Reading a Minibinder Interface on a YdhG-like Protein

The surface we are covering belongs to a YdhG-like domain-containing protein. It combines a helical stretch, where charged side chains surround methionine, alanine and leucine, with a neighboring patch of strands and loops rich in aromatic rings. Our binder is a helical miniprotein of 64 residues. Every structure and outcome here is computed from a model of the interface, not measured.

The target sequence: MNLQTDTQKSAQSTAAINKKSDRFTNEEKAAMKERAKELKAEARASKDREAGENTVLAAIAAMQEPDRSIAERLHAIIKASAPDLSPKTWYGMPAYARDGKVVCFFQSAQKFNTRYATLGFNDTAKLDEGDLWPVAFGLTKLTATEEAKISALVKKAVS

The starting binder: QTLLERVEEILRRPQPPQEKVRNIARAAKRYGATFSEVERILDLVGEFFGDAEAVADVLEAILQ

Each trial mutates the current lead, the best binder so far, and is compared with it.

We begin with F49E/A54M. Binder F49 in helix 3 and A54 in helix 4 both rest against target Y91, and the F49 backbone hydrogen-bonds to target K111. Should we expect this variant to bind better or worse? Worse, by prediction. It has no reliable placement on the target, so we can only infer that a charge or extra bulk suits the tyrosine's surroundings poorly.

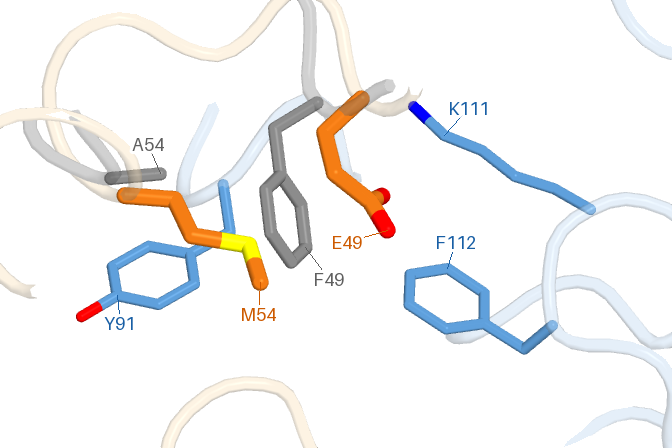
F49E/A54M is laid onto the earlier design's pose, with old side chains gray, new ones orange, and target Y91, K111 and F112 blue. The close-ups each come from a single predicted structure, whose polar contacts are dashed; only those that persist from model to model count as bonds in the text.

Binder Q18 in helix 2 touches target W90, while L63 in helix 4 lies against target K29, M32 and K33. Is Q18G/L63W likely to harm binding? Yes, it is predicted to. No dependable complex emerges. Glycine may loosen its helix, or tryptophan may be too large for the leucine's site.

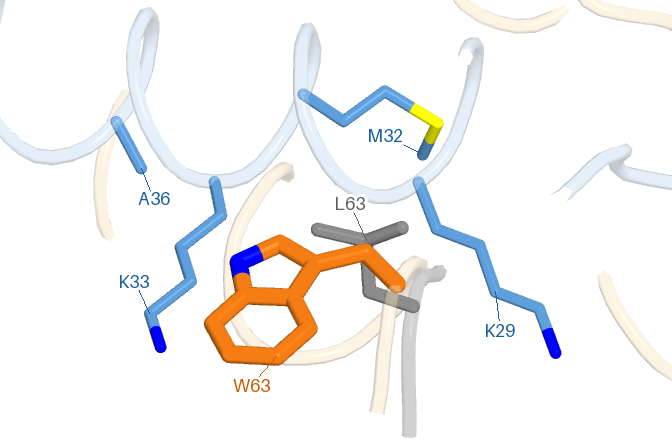
L63W is shown with target K29, M32, K33 and A36.

What should we expect from P16K/V55F? Binder P16, in a loop, grazes target Q107, and V55 in helix 4 contacts target M1 and L39. Binding is expected to diminish. The binder's placement becomes uncertain, leaving a more flexible loop and a crowded helix face as possible causes.

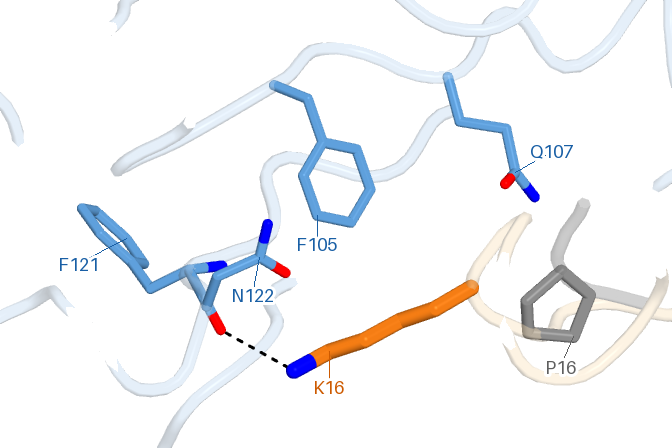
P16K is shown with target F105, Q107, F121 and N122.

Binder F35 in helix 3 meets target L3, E28 and M32, and E60 in helix 4 touches target A36 and forms a salt bridge with target K40. Is F35E/E60D predicted to strengthen binding? No, it is probably neutral, and we keep the starting design. E35 lies against target F24, E28 and M32, bringing like charges close, while D60 retains the bridge. The binder also loses D57's bridge to target K40 and I62's contact with target F24, at no apparent net cost.

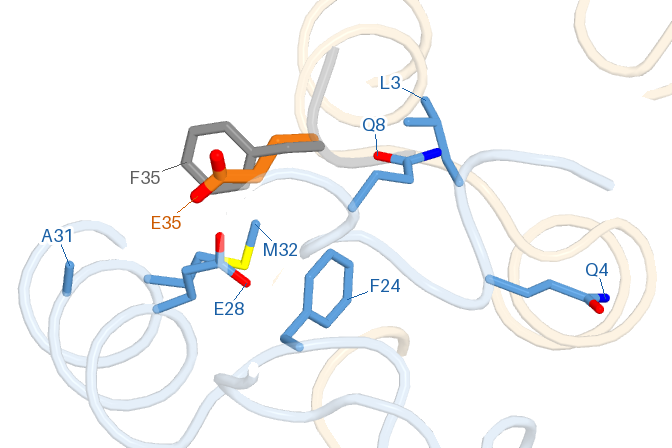
F35E is shown with target residues including F24, E28 and M32.

Suppose we are thinking of ordering K20Y, which replaces a helix 2 lysine lying against target F112. Would we expect it to bind better or worse? Better: predicted binding improves, and this becomes the current lead. Y20 still contacts target F112, and binder Q15 gains a backbone hydrogen bond to target Q107. An aromatic ring plausibly makes a better partner for phenylalanine than a flexible, charged chain does.

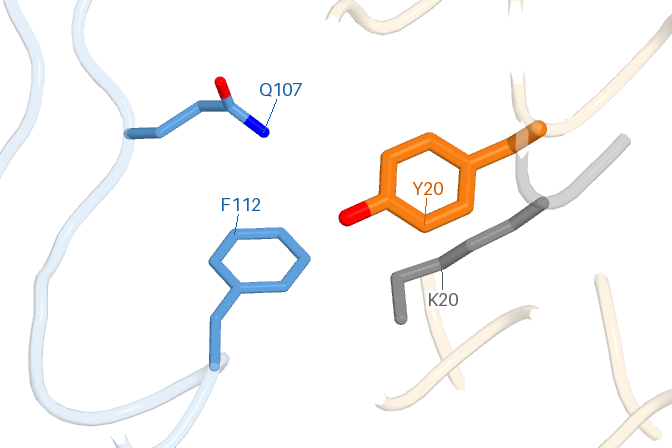
K20Y is shown with target Q107 and F112.

In the current lead, R12 in helix 1 only brushes target F112. Would R12K do any harm? No, it is likely neutral, and we do not carry it forward. The lysine finds no lasting partner on the target, so exchanging one loosely engaged positive side chain for another seems to matter little.

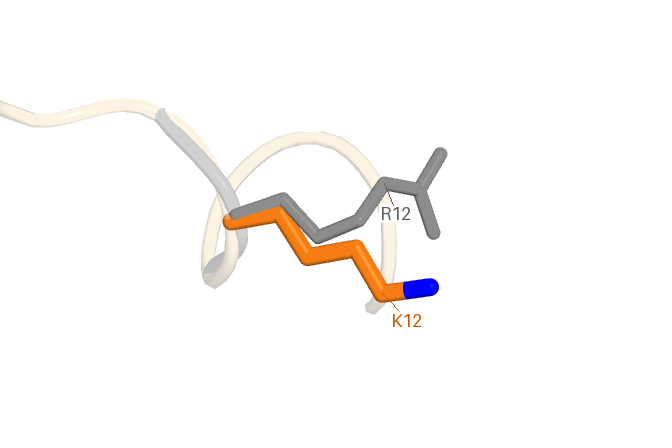
R12K is shown with no target residue near enough to draw.

Now take A54F/A56W in helix 4, where A54 touches target Y91 and A56 touches target L39 and K40. What outcome do you expect? Binding is predicted to fall sharply. The binder no longer has a well-defined position. These alanines may let the helix approach more closely than large rings allow, though we cannot apportion the blame.

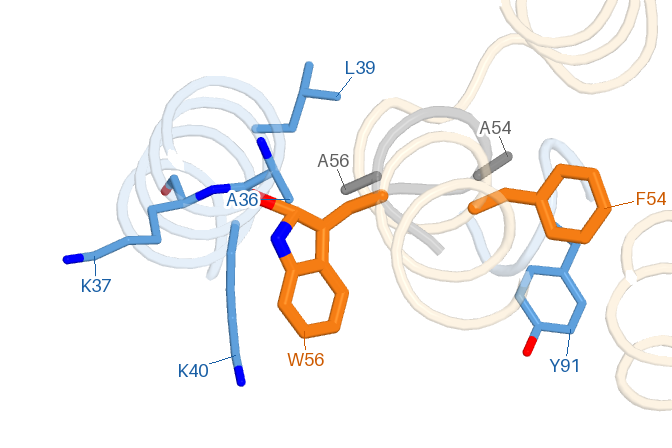
A54F/A56W is shown with target A36, K37, L39, K40 and Y91.

Is L63V expected to strengthen binding, given that this leucine near the binder's end contacts target K29, M32 and K33? No, it probably changes little, and the leucine stays. Valine reaches the same residues, which suggests that a smaller hydrophobic side chain is enough here.

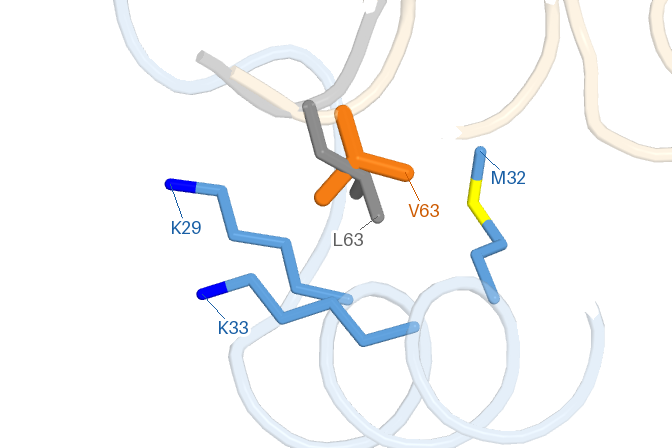
L63V is shown with target K29, M32 and K33.

Binder V21 in helix 2 sits against target Y91, and L42 in helix 3 against target M1. Does V21L/L42F come out better or worse? Worse, with a drop in modelled binding. L21 still reaches the tyrosine, but F42 has no stable target contact. Despite some gains elsewhere, the binder loses Q18's hydrogen bond to target N122, F48's packing with target K111 and A52's with target A43. The added bulk may shift how it sits.

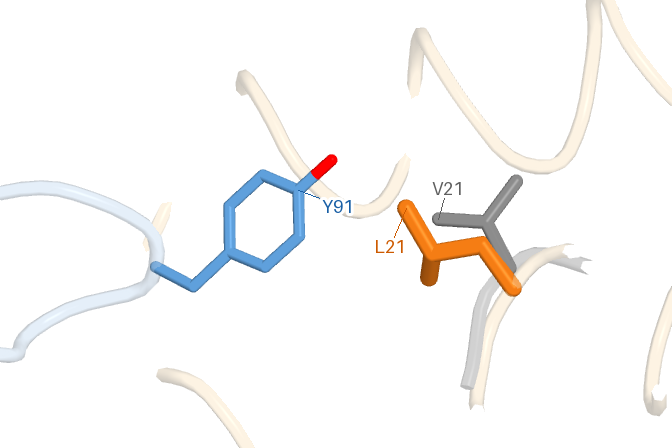
V21L is shown with target Y91.

Consider D51L/D57E. Binder D51, in the loop before helix 4, pairs with target K47 and hydrogen-bonds to the backbone of target Y91 and G92. D57, within that helix, pairs with target K40 and hydrogen-bonds to target Y91, which both aspartates also lean against. Is harm likely? Yes, and the predicted loss is large, with no trustworthy bound arrangement. Leucine's side chain cannot make those polar bonds, and glutamate may overreach, so either could disturb the network around the tyrosine.

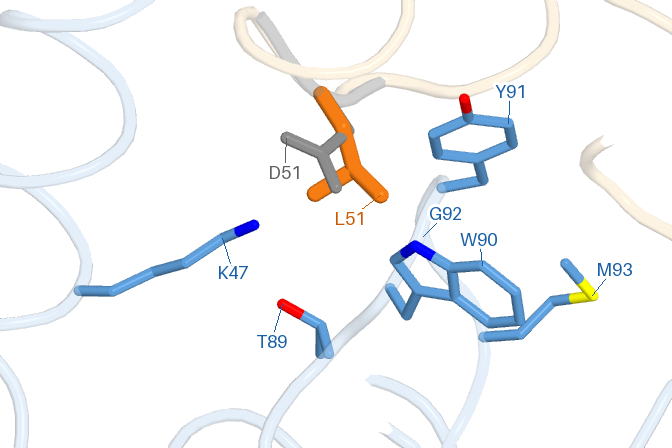
D51L is laid onto the earlier design's pose near target K47, Y91 and G92.

Binder P17 in helix 2 nestles among target W90, Y91, M93 and F105, and D43 in helix 3 hydrogen-bonds to the backbone of target M1. What is the likely result of P17I/D43W? Binding is predicted to be much weaker. The complex is too uncertain to read contacts from. Proline's compact ring may fit that aromatic cluster especially well, but replacing the aspartate could also contribute.

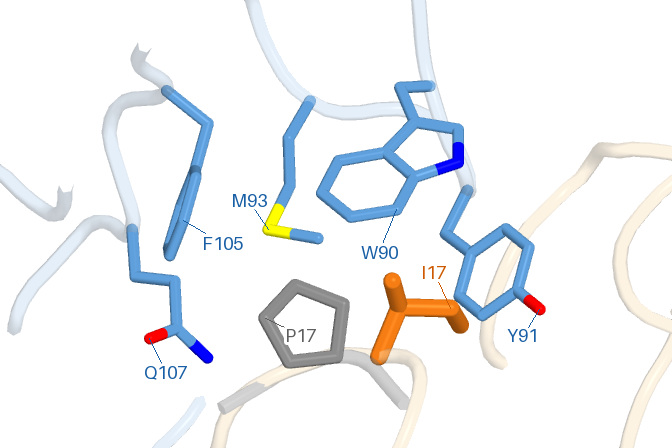
P17I is laid onto the earlier design's pose near target W90, Y91, M93 and F105.

Binder K29 in helix 2 has no regular target partner, while F35 contacts target L3, E28 and M32. Is K29R/F35L expected to tighten binding? Yes, it is predicted to, and both mutations enter the current lead. R29 just skims target R23, L35 stays against target E28 and M32, and binder I62 leaves target F24. These contacts do not explain the gain or tell us which mutation supplies it.

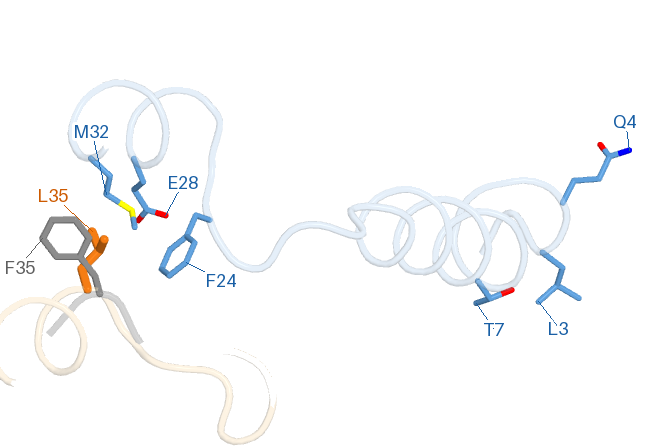
F35L is shown with target residues including L3, F24, E28 and M32.

Back in helix 4, A54 touches target Y91, and L59 lies across target M32, R35 and A36. If we order A54M/L59I, should we expect a better or worse binder? A worse one, as computed. Both new side chains keep those partners, and helix 3 gains contacts with target M1 and L3. However, binder V21 and F49 lose target Y91, and Q18 loses its bond to target N122. Methionine may be crowding its neighbors off the tyrosine, although the isoleucine could share responsibility.

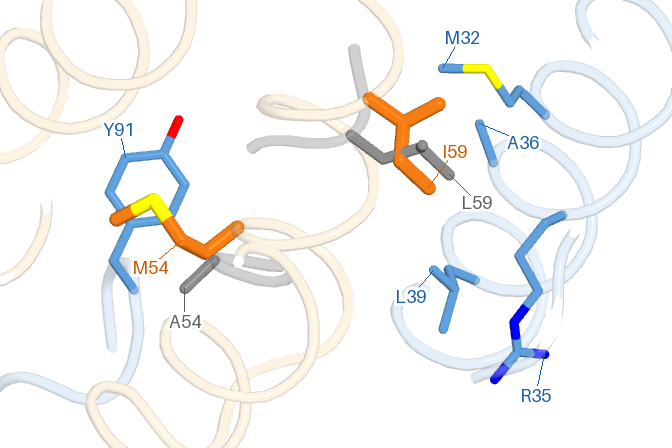
A54M/L59I is shown with target M32, R35, A36, L39 and Y91.

Binder R12 now makes no consistent contact with the target, and V21 rests on target Y91. Is R12Y/V21P likely to be harmful? No, it is predicted to help greatly, and the pair joins the current lead. Y12 lies against target F112, while P21 keeps target Y91. Binder P14 gains target F112, P16 gains target F105, and Y20 moves from target F112 to Y91. The whole segment appears to settle more fully onto the aromatic patch, though neither mutation can claim that alone.

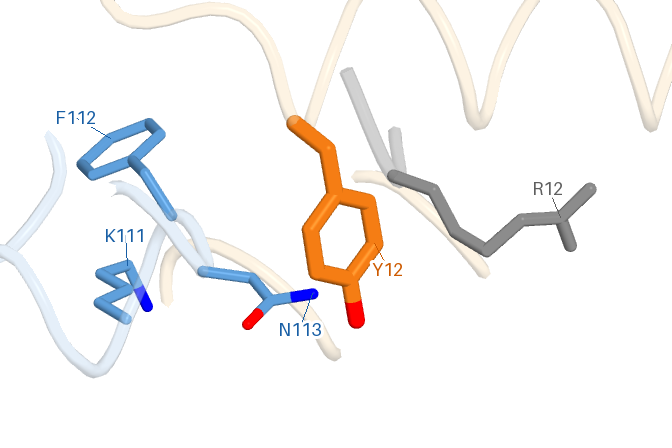
R12Y is shown with target K111, F112 and N113.

What do we anticipate for G32N/A52P? Binder G32, in a loop, lightly touches target R23, and A52 at the start of helix 4 contacts target E42 and A43. Predicted binding is about the same, so the current lead stands. Both replacements keep those contacts, although binder D51 loses its bridge to target K47. Proline is often tolerated in a helix's first turn, which may apply here.

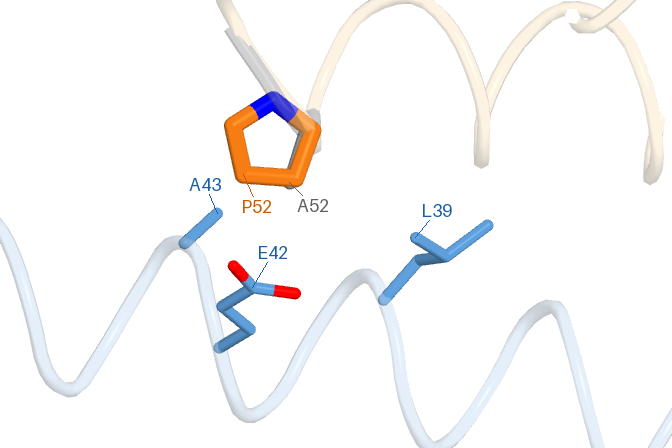
A52P is shown with target L39, E42 and A43.

Binder Q18 hydrogen-bonds to target N122, and A56 sits against target L39 and K40. Is Q18F/A56E expected to strengthen binding? No, modelled binding weakens severely. E56 forms a salt bridge with target K40 and helix 3 picks up contacts, but F18 only grazes target W90 and N122. Binder Y12 and P14 lose target F112, and P16 loses target F105. The gains apparently cannot repay a loosened hold on the aromatic patch.

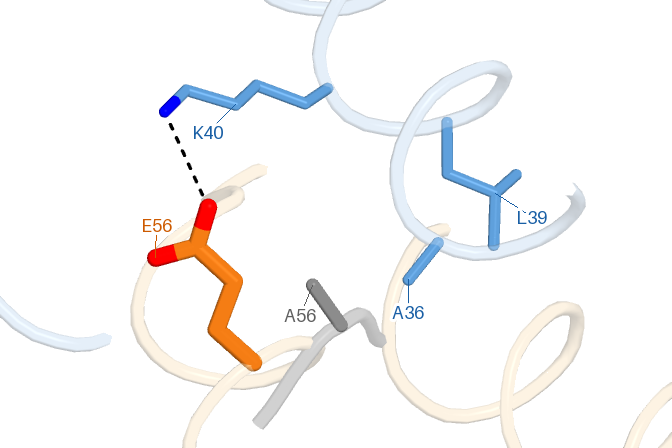
A56E is shown with target A36, L39 and K40.

The best design overall is therefore R12Y/K20Y/V21P/K29R/F35L, which has a confidently modelled interface and is predicted to bind far better than the start.

Its sequence: QTLLERVEEILYRPQPPQEYPRNIARAARRYGATLSEVERILDLVGEFFGDAEAVADVLEAILQ

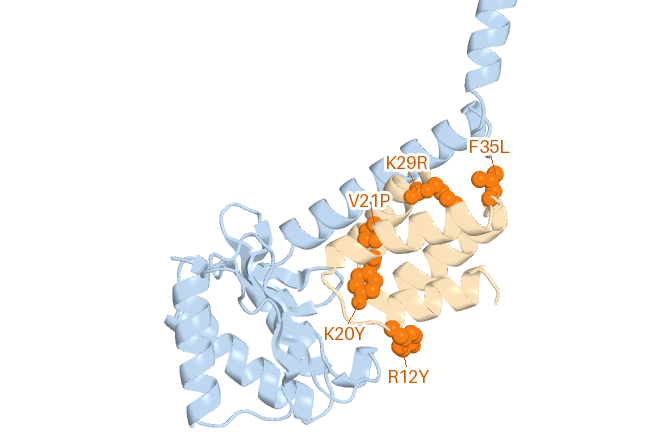
The final complex is shown with the target pale blue, the binder pale orange, and side chains that differ from the start as orange spheres.

So what does this target want? The predictions favor rings against its aromatic patch: binder Y12 and P14 on target F112, P16 on target F105, P17 among target W90, Y91 and F105, and Y20 and P21 on target Y91. Of the gains, only the tyrosine at position 20 is established on its own. Polar groups complete the favored arrangement, with binder Q18 bonding to target N122 and the short aspartates D51 and D57 bonding to target Y91, beside the binder's aromatic F49.

Along the target's helical stretch, the predictions favor moderately sized aliphatic side chains at binder positions 35, 55, 59 and 63, with acidic ones at 51, 53 and 60 facing target K47 and K40. They also favor alanine at binder positions 54 and 56, since every variant enlarging either fares worse, though always alongside another mutation. With the same caution, they argue against replacing binder P17, Q18 or D51, against large aromatics at 42, 55 or 63, and against buying new contacts elsewhere at the expense of those around target Y91, F105 and F112.